# Side-chain replacements in a nanobody against a Caldisphaera transcriptional regulator

The target was a transcriptional regulator from Caldisphaera, possibly a single domain of it.

Target sequence: MSTIIKDILVYFEEQGPMSPGDVAQKLNVPRYKVLATIQCLSELGFLESLYSRGSYKIYQISLLGKNALERLKSEESLRDILEESLMNENLLKNNEKGKAEA

Starting nanobody sequence (both chains numbered sequentially): EVQLLESGGGLVQPGGSLRLSCAASGRTISSLYLAWFRQAPGKERELVSEIRRDGSTDYADSVKGRFTISRDNSKNTLYLQMNSLKPEDTAVYYCNALELSYRGVTEYWGQGTLVTVSS

Structure prediction before any mutation:
């Protein structure tokens, strides 16, 4: 089963650096949905920003994103991959609070 | 290598119009992200307008409704139509292009063309 997240990662892997507009045009998905998804993938570390000046925004797939894509190609659950990423972020936030250890 | 050459600047009175041109060489402009920037004396360079590879456009609030960005792929040329010019539009206008490759993003600038709006 293909998802928009897998399709986006495949497209970045195949084409290299792109803008959200390039992705929206290729996938025939509304720009606002693609932009929100790319922002989420960037916050999770699956995409990284190469360039941002004014309204110019260019992303590329990160090493973590390539790993996530290979796991998706091996039929691993998208949900499991995303939940692992969210768990790691929550663990980092708990460590930053630090009060329990001090 | 992408080379950009601006033309069309000059002295114009408030309310007047100018059309800037940016001739590109080295790549077809349909493969580039294209924009106009401007820099007034003592100010930071600012984005005026952009046109993306899919043809979608954006404008700075200060120029919306007065300026129009366009491109002609057959002439490999980017344009900026500037109408209803104001003294605050006085600046050096620069053509900008982004080229994407496996090496990342390469940014190219023209040398600029001066627009002076004064009575």
């Amino acid at each position: 089963m293909s998802t928009i997240i897998k399709d986006i990662l495949v497209y970045f892997e195949e084409q290299g650096p792109m803008s959200p507009g390039d992705v929206a045009q290729k996938l025939n998905v509304p720009r606002y949905k693609v932009l929100a998804t790319i922002q989420c993938l960037s916050e999770l570390g699956f995409l990284e920003s190469l360039y941002s000046r004014g309204s110019y925004k260019i992303y590329q797939i990160s090493l973590l994103g390539k790993n996530a894509l290979e796991r998706l190609k091996s039929e691993e659950s998208l949900r499991d991959i995303l939940e692992e990423s969210l768990m790691n972020e929550n663990l980092l936030k708990n460590n930053e609070k630090g009060k329990a250890e001090a | 290598e992408v080379q950009l050459l601006e033309s069309g600047g000059g002295l114009v009175q408030p309310g007047g119009s100018l059309r800037l041109s940016c001739a590109a060489s080295g790549r077809t402009i349909s493969s580039l992200y294209l924009a106009w920037f401007r820099q007034a004396p003592g100010k930071e360079r600012e984005l005026v307008s952009e046109i993306r590879r899919d043809g979608s456009t954006d404008y700075a609030d200060s120029v919306k409704g007065r300026f129009t960005i366009s491109r002609d792929n057959s002439k490999n040329t980017l344009y900026l139509q500037m109408n209803s010019l104001k003294p605050e539009d006085t600046a050096v206008y620069y053509c900008n292009a982004l080229e994407l490759s496996y090496r990342g993003v390469t940014e190219y600038w023209g040398q600029g063309t001066l627009v002076t709006v004064s009575s």

All structures and binding outcomes described here were computed, and none was measured.

## 1. Y33F and D54R

Y33F removed a hydroxyl from the binder's CDR1, and D54R reversed a charge in CDR2. Neither original residue had known partners, since the starting design could not be placed reliably on the target. The variant underperformed in silico. Its placement was also uncertain, leaving no contacts to explain the result, and the starting design remained the running best.

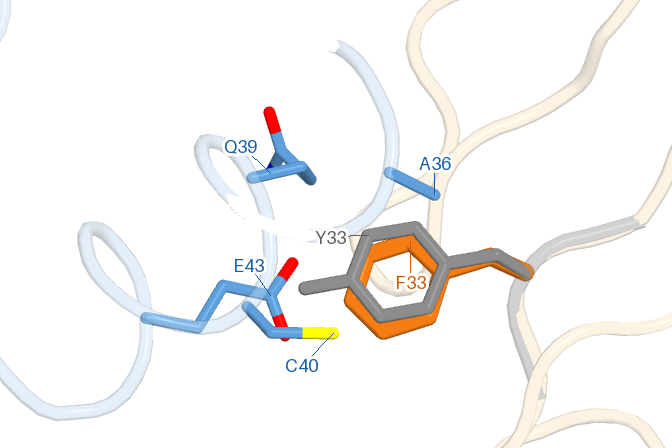
Y33F near target A36, Q39, C40 and E43, with the old binder laid onto the new pose; the old side chain is gray, the new one orange and target residues blue. These views use one predicted model apiece and draw its polar contacts as dashes; the description keeps to bonds found in a majority of the models.

## 2. N96I

N96I put a branched hydrocarbon in place of an amide at the base of CDR3, where no contacts could yet be assigned. Predicted affinity was lower, and the replacement was dropped. Losing a hydrogen-bonding group may have mattered, but the pose remained too uncertain to say.

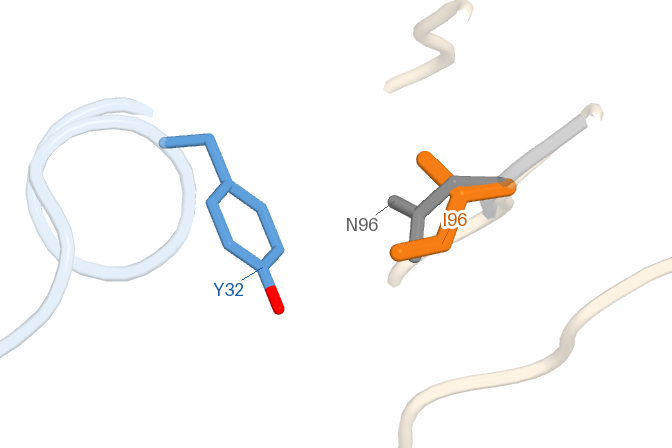
N96I near target Y32, with the old binder laid onto the new pose.

## 3. S56W

In CDR2, a small serine with no established partner was replaced by tryptophan. The modelled interaction was essentially unchanged, and S56W was not retained. A large aromatic surface here did not by itself settle the binder on the target.

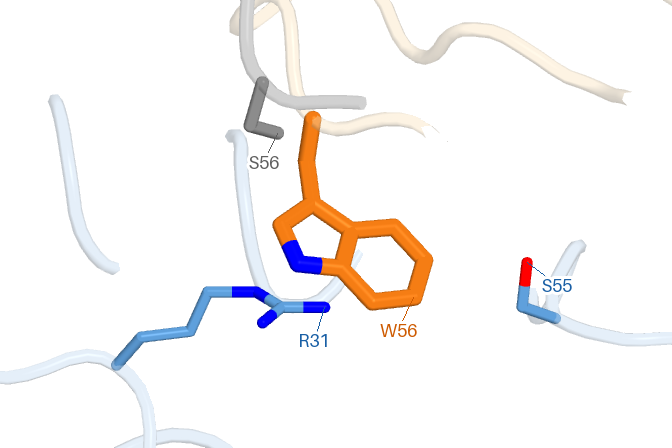
S56W with target R31 and S55.

## 4. Y33H and V105I

Y33H introduced a smaller polar ring in CDR1, while V105I lengthened a hydrophobic side chain in CDR3. The old residues had no dependable contacts. The pair was predicted to be tolerated, with no clear gain, and was not kept.

The variant nevertheless had a defined pose. H33 hydrogen-bonded to target D22 and Y56 and rested against the latter, while I105 lay on the target strand residues L50 and I58.

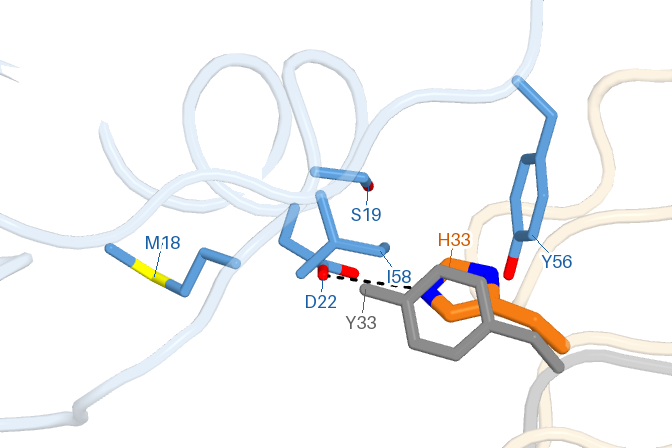
Y33H with target M18, S19, D22, Y56 and I58.

## 5. A35F and E50N

A35F added bulk at the end of CDR1, and E50N neutralised the start of CDR2, both at positions still without assigned partners. The modelled interaction became weaker, so both were discarded. No trustworthy pose emerged to show which was responsible.

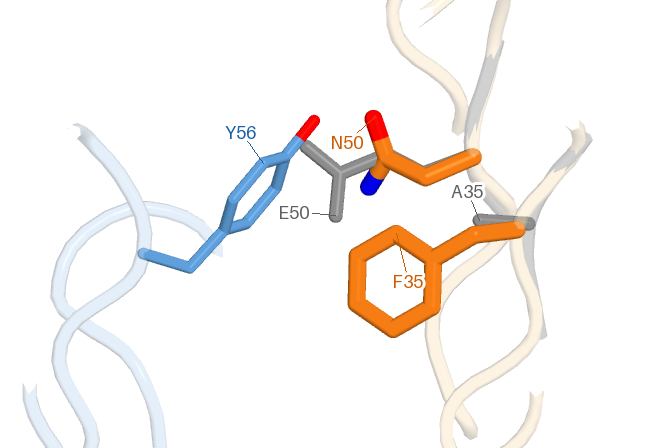
E50N and A35F near target Y56, with the old binder laid onto the new pose.

## 6. D54A

D54A removed a CDR2 carboxylate whose contacts were unknown. It was predicted to be damaging and was rejected. Both variants lacking this aspartate had now fared worse, hinting at a useful role, though neither gave a pose that could explain it.

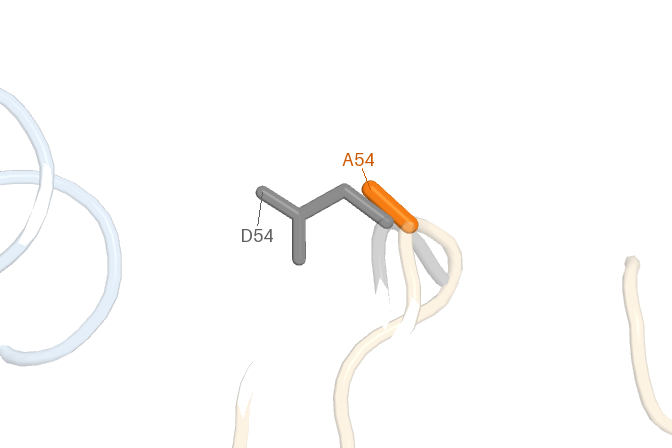
D54A, with the old binder laid onto the new pose and no target residue close enough to be drawn.

## 7. L34M, R52E and S56W

This trial combined L34M in CDR1 with a charge reversal, R52E, and the tryptophan replacement S56W in CDR2. None of the old residues had a reliable position against the target. The variant outperformed the starting design in silico and became the running best.

The binder now had a defined pose. E52 formed a salt bridge with target R31 and a hydrogen bond with target S19, despite lying near the negative charge of target D22. W56 also rested against R31, while M34 only grazed target Y56. An acid plausibly suited the neighbourhood of R31 better than a second arginine. S56W alone had made no difference, so the gain appeared to need at least one of the other replacements, but their shares were not separated.

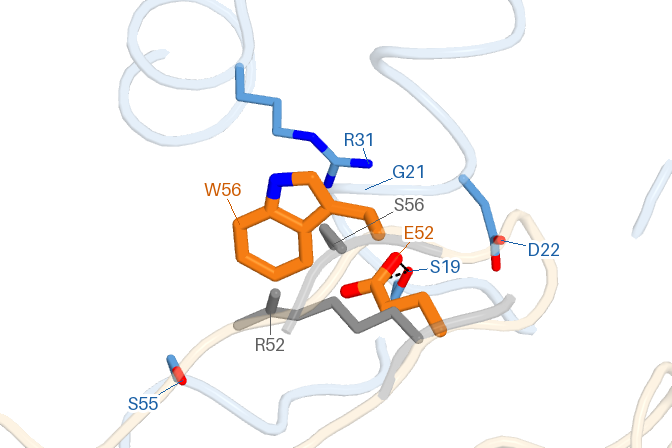
R52E and S56W with target S19, G21, D22, R31 and S55.

## 8. Y33L and V105Y

Y33L removed an aromatic ring from CDR1, and V105Y added one to CDR3. Y33 had touched target S19, D22, Y56 and I58, with a hydrogen bond to D22 and a backbone hydrogen bond to Y56. V105 had lain against target L50, Y51 and I58. Predicted affinity was far higher, and both replacements entered the running best.

L33 gave up D22 but kept the other contacts, including the backbone bond. Y105 covered the same three residues as valine and added a hydrogen bond to the backbone of target L50. Elsewhere, binder E50 gained a bond to the backbone of target Y56, and binder L100 lost contact with target P17. The larger ring may have covered the hydrophobic strands more fully while leucine fitted more easily beside them, but neither replacement was tested alone.

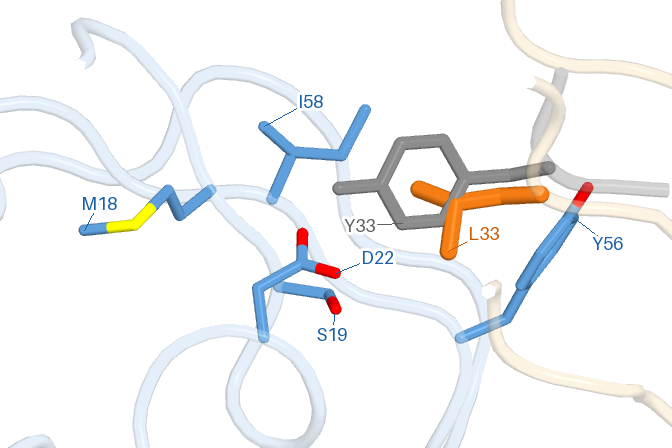
Y33L with target M18, S19, D22, Y56 and I58.

## 9. L100D

L100D put a carboxylate in place of a CDR3 leucine that lay against target I58. The modelled interface deteriorated sharply, and leucine was retained. The binder could no longer be placed with confidence. The likely cause was the loss of a hydrophobic contact, together with the cost of stripping water from a charge beside a nonpolar side chain.

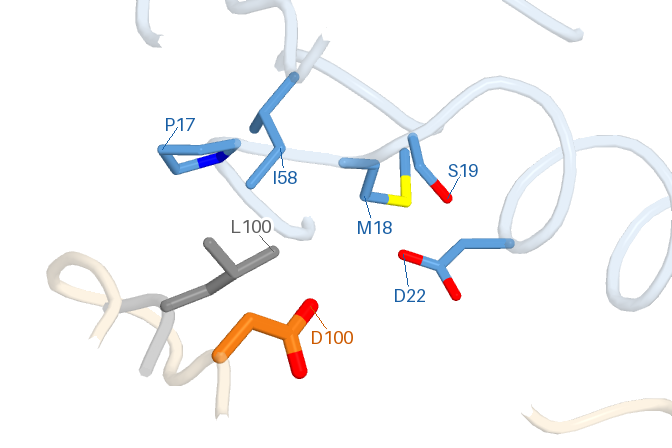
L100D with target P17, M18, S19, D22 and I58.

## 10. L33R and E50S

L33R introduced a positive charge where leucine had touched target S19, Y56 and I58. E50S shortened a glutamate that had contacted target S55 and Y56, hydrogen-bonding to the former and to the backbone of the latter. The pair underperformed in silico and was set aside.

R33 preserved the leucine's contacts and added a hydrogen bond to S19. S50 touched only Y56, and binder Y105 lost target I58. A charge beside I58 or reduced packing could each have outweighed the new bond.

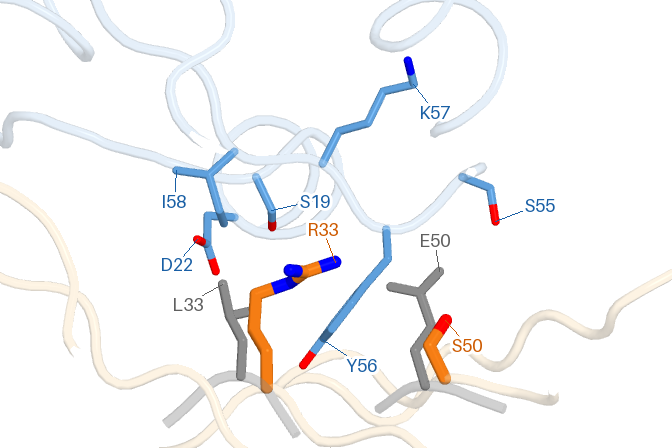
L33R and E50S with target S19, D22, S55, Y56, K57 and I58.

## 11. W56I and Y105I

Two binder aromatics became isoleucine. W56 had rested against target R31, while Y105 had covered target L50, Y51 and I58 and bonded to the L50 backbone. The modelled interaction became much weaker, and neither replacement was kept. With no dependable pose remaining, the loss could not be apportioned, but it suggested that at least one site needed more than a hydrophobic side chain of moderate size.

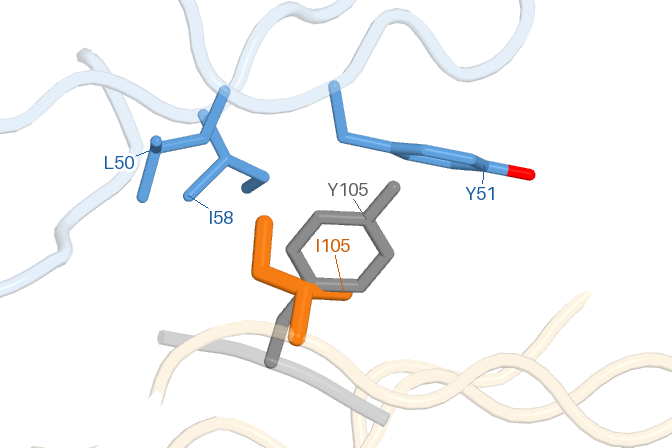
Y105I with target L50, Y51 and I58.

## 12. E50T

E50T placed a short, neutral side chain where glutamate had touched and hydrogen-bonded to target S55 and Y56. The replacement was predicted to be advantageous and joined the running best.

T50 kept contact with both residues but made neither hydrogen bond. Around it, binder W56 and D58 gained contact with target S55, and binder D54 with target G21. Binder L33 lost its packing against target Y56, and binder E107 lost a salt bridge to target R53. The shorter side chain probably let CDR2 settle closer to the target, which seems to have been worth more than the lost interactions.

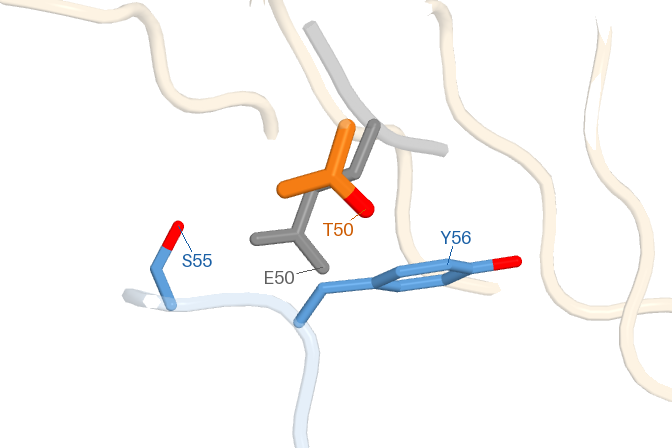
E50T with target S55 and Y56.

## 13. T50V, E52W and L100I

T50V removed a hydroxyl beside target S55 and Y56, and L100I moved the branch of a side chain touching target M18 and I58. E52W replaced the acid that paired with target R31 and hydrogen-bonded to target S19 and the G21 backbone. Predicted affinity was far lower, and all three were rejected.

W52 still bonded to S19 and touched G21, but the salt bridge and backbone bond were gone. V50 lost S55, and I100 exchanged M18 for target P17. The contacts that binder D54 and W56 had gained in trial 12 also disappeared. Disruption of CDR2 was a plausible cause, although no single replacement could be blamed.

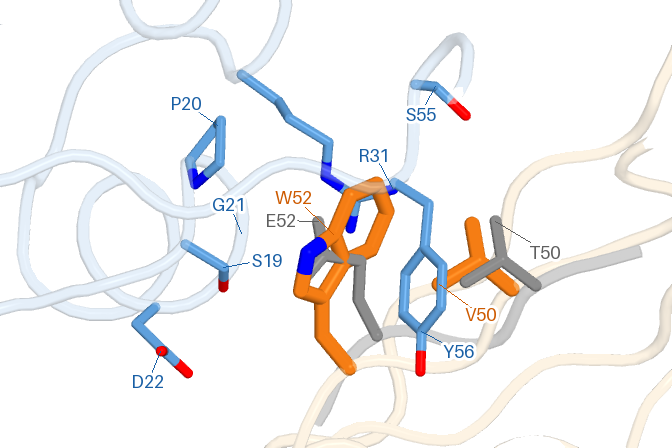
E52W and T50V with target S19, P20, G21, D22, R31, S55 and Y56.

## 14. Y102K and R103S

Y102K and R103S altered adjacent CDR3 residues. Y102 had lain against target Q15 and G16 and bonded to the backbone of target E13, whereas R103 had no consistent partner. Predicted affinity stayed about level, and the running best was unchanged. K102 only brushed target E14 to P17, and S103 made no lasting contact, suggesting that this part of the loop contributed little.

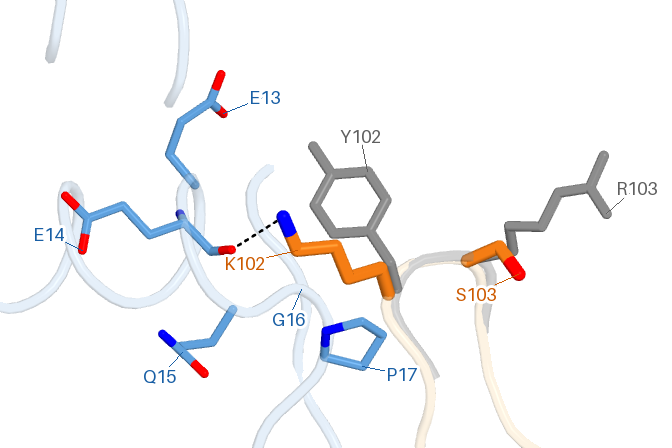
Y102K and R103S with target E13, E14, Q15, G16 and P17.

## 15. T50E, Y102K and Y105I

T50E restored glutamate beside target S55 and Y56. It came with Y102K, at the contact with target E13, Q15 and G16, and Y105I, over target L50, Y51 and I58. This variant underperformed by a wide margin in silico and was discarded.

E50 touched only Y56, K102 touched Q15 and bonded to the backbone of target E14, and I105 failed to reach Y51. Binder L33 and E52 also lost their packing against target S19 and G21, respectively. Because Y102K had been tolerated in trial 14, the other two replacements were the likelier causes.

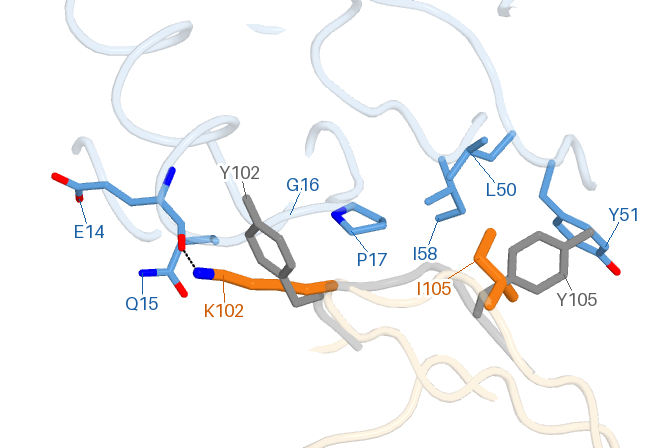
Y102K and Y105I with target E14, Q15, G16, P17, L50, Y51 and I58.

## 16. A97Y

A97Y greatly enlarged a CDR3 residue that had only marginal contact with target Y56. The modelled interface deteriorated, so alanine was kept. Tyrosine made the same marginal contact, and the contacts therefore did not explain the decline. Crowding within the binder was one possibility.

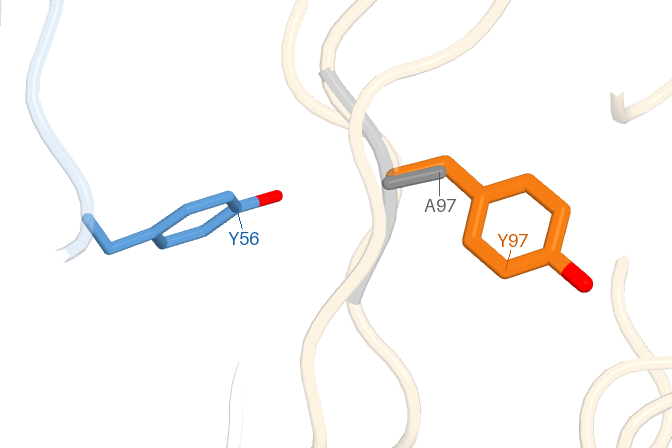
A97Y with target Y56.

## 17. T50E, W56F and Y105I

T50E and Y105I were now combined with W56F. In the running best, T50 touched target S55 and Y56, W56 touched target R31 and S55, and Y105 spanned target L50, Y51 and I58. The combination was predicted to be severely damaging and was not adopted.

E50 hydrogen-bonded to S55, but F56 kept only R31, and I105 again missed Y51. Binder L33 lost target S19 and I58 as well as its backbone bond to target Y56. Every variant that replaced Y105 with isoleucine had fared far worse, which implicated the tyrosine, although other replacements were always present.

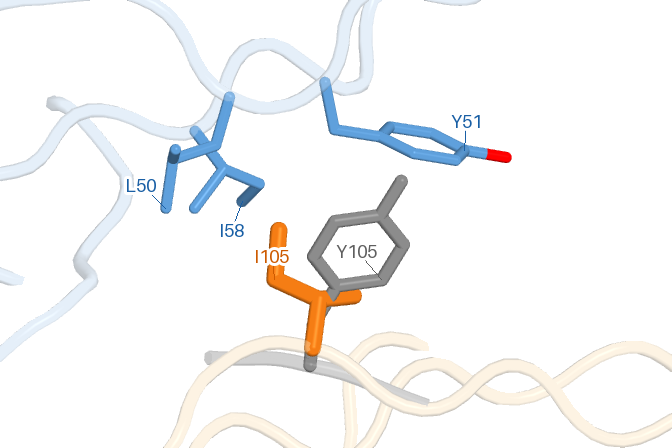
Y105I with target L50, Y51 and I58.

## 18. S101T

S101T added a methyl group to a CDR3 serine that just reached target P17. The modelled interaction held steady, and serine was retained. Threonine made equally slight contact, as might be expected at the edge of an interface.

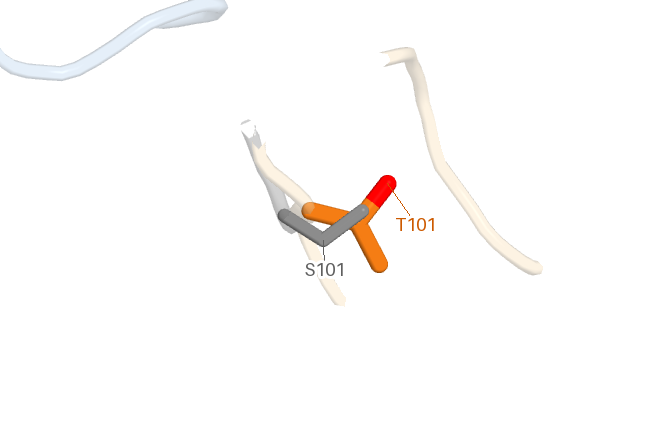
S101T, with no target residue close enough to be drawn.

## 19. T50D and S101G

T50D introduced a short acid against target S55 and Y56, while S101G removed the side chain that skimmed target P17. The pair was predicted to be tolerated but offered no advantage, so the running best stood.

D50 kept both contacts and hydrogen-bonded to S55, while G101 remained peripheral. Binder L33 gained contact with target Y56, and binder L47 with target G54. Against this, binder D54 lost target G21, and binder W56 and D58 lost their packing and hydrogen bond, respectively, with S55. These changes may have cancelled out. The tolerance of aspartate suggested that glutamate's drawback had been its length more than its charge.

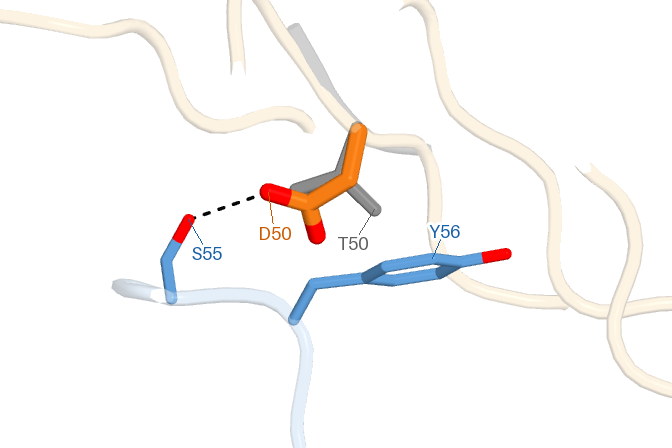
T50D with target S55 and Y56.

## What the predictions favor

The best design overall came from trial 12 and carried Y33L, L34M, E50T, R52E, S56W and V105Y. It far outperformed the starting design in silico, and its interface was predicted with confidence.

Final sequence: EVQLLESGGGLVQPGGSLRLSCAASGRTISSLLMAWFRQAPGKERELVSTIERDGWTDYADSVKGRFTISRDNSKNTLYLQMNSLKPEDTAVYYCNALELSYRGYTEYWGQGTLVTVSS

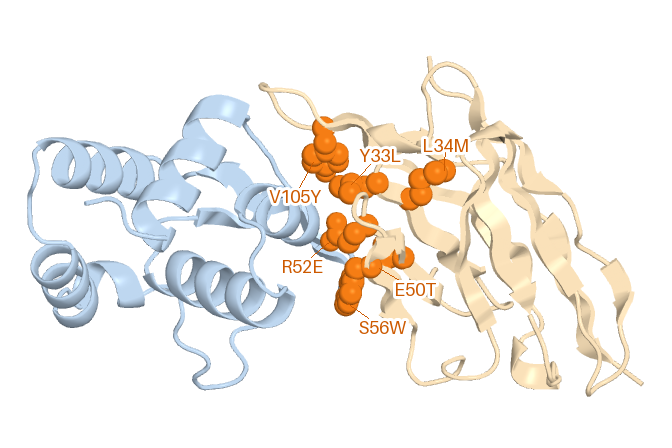
The final complex, with the target pale blue, the binder pale orange and side chains that differ from the start as orange spheres.

The predictions favor hydrophobic coverage of the target's strand residues L50, Y51, Y56 and I58. Binder L33, L98, L100 and Y105 converged on I58, with Y105 also reaching L50 and Y51. Target Y56 was surrounded by binder A35, F37, L47, T50, N96 and L98, and hydrogen-bonded to N96. The preferred side chains were leucine at binder positions 33 and 100, tyrosine at 105, and a short polar residue, threonine or aspartate, at 50.

On the neighbouring helices, the predictions favor complementary charges. Binder E52 paired with target R31 and bonded to target S19 and G21, binder R53 paired with target D22, and binder W56 supplied a broad ring against R31. Binder positions 101 to 103 appeared more permissive.

The clearest things to avoid, each predicted to be damaging by itself, were an acid at binder position 100, a bulky ring at 97, and the longer glutamate at 50. Removing N96 or D54 was also unfavorable in the starting design. Evidence from combined replacements further argued against giving up the acid at 52 or the aromatics at 56 and 105, and an added hydrogen bond did not by itself ensure higher predicted affinity.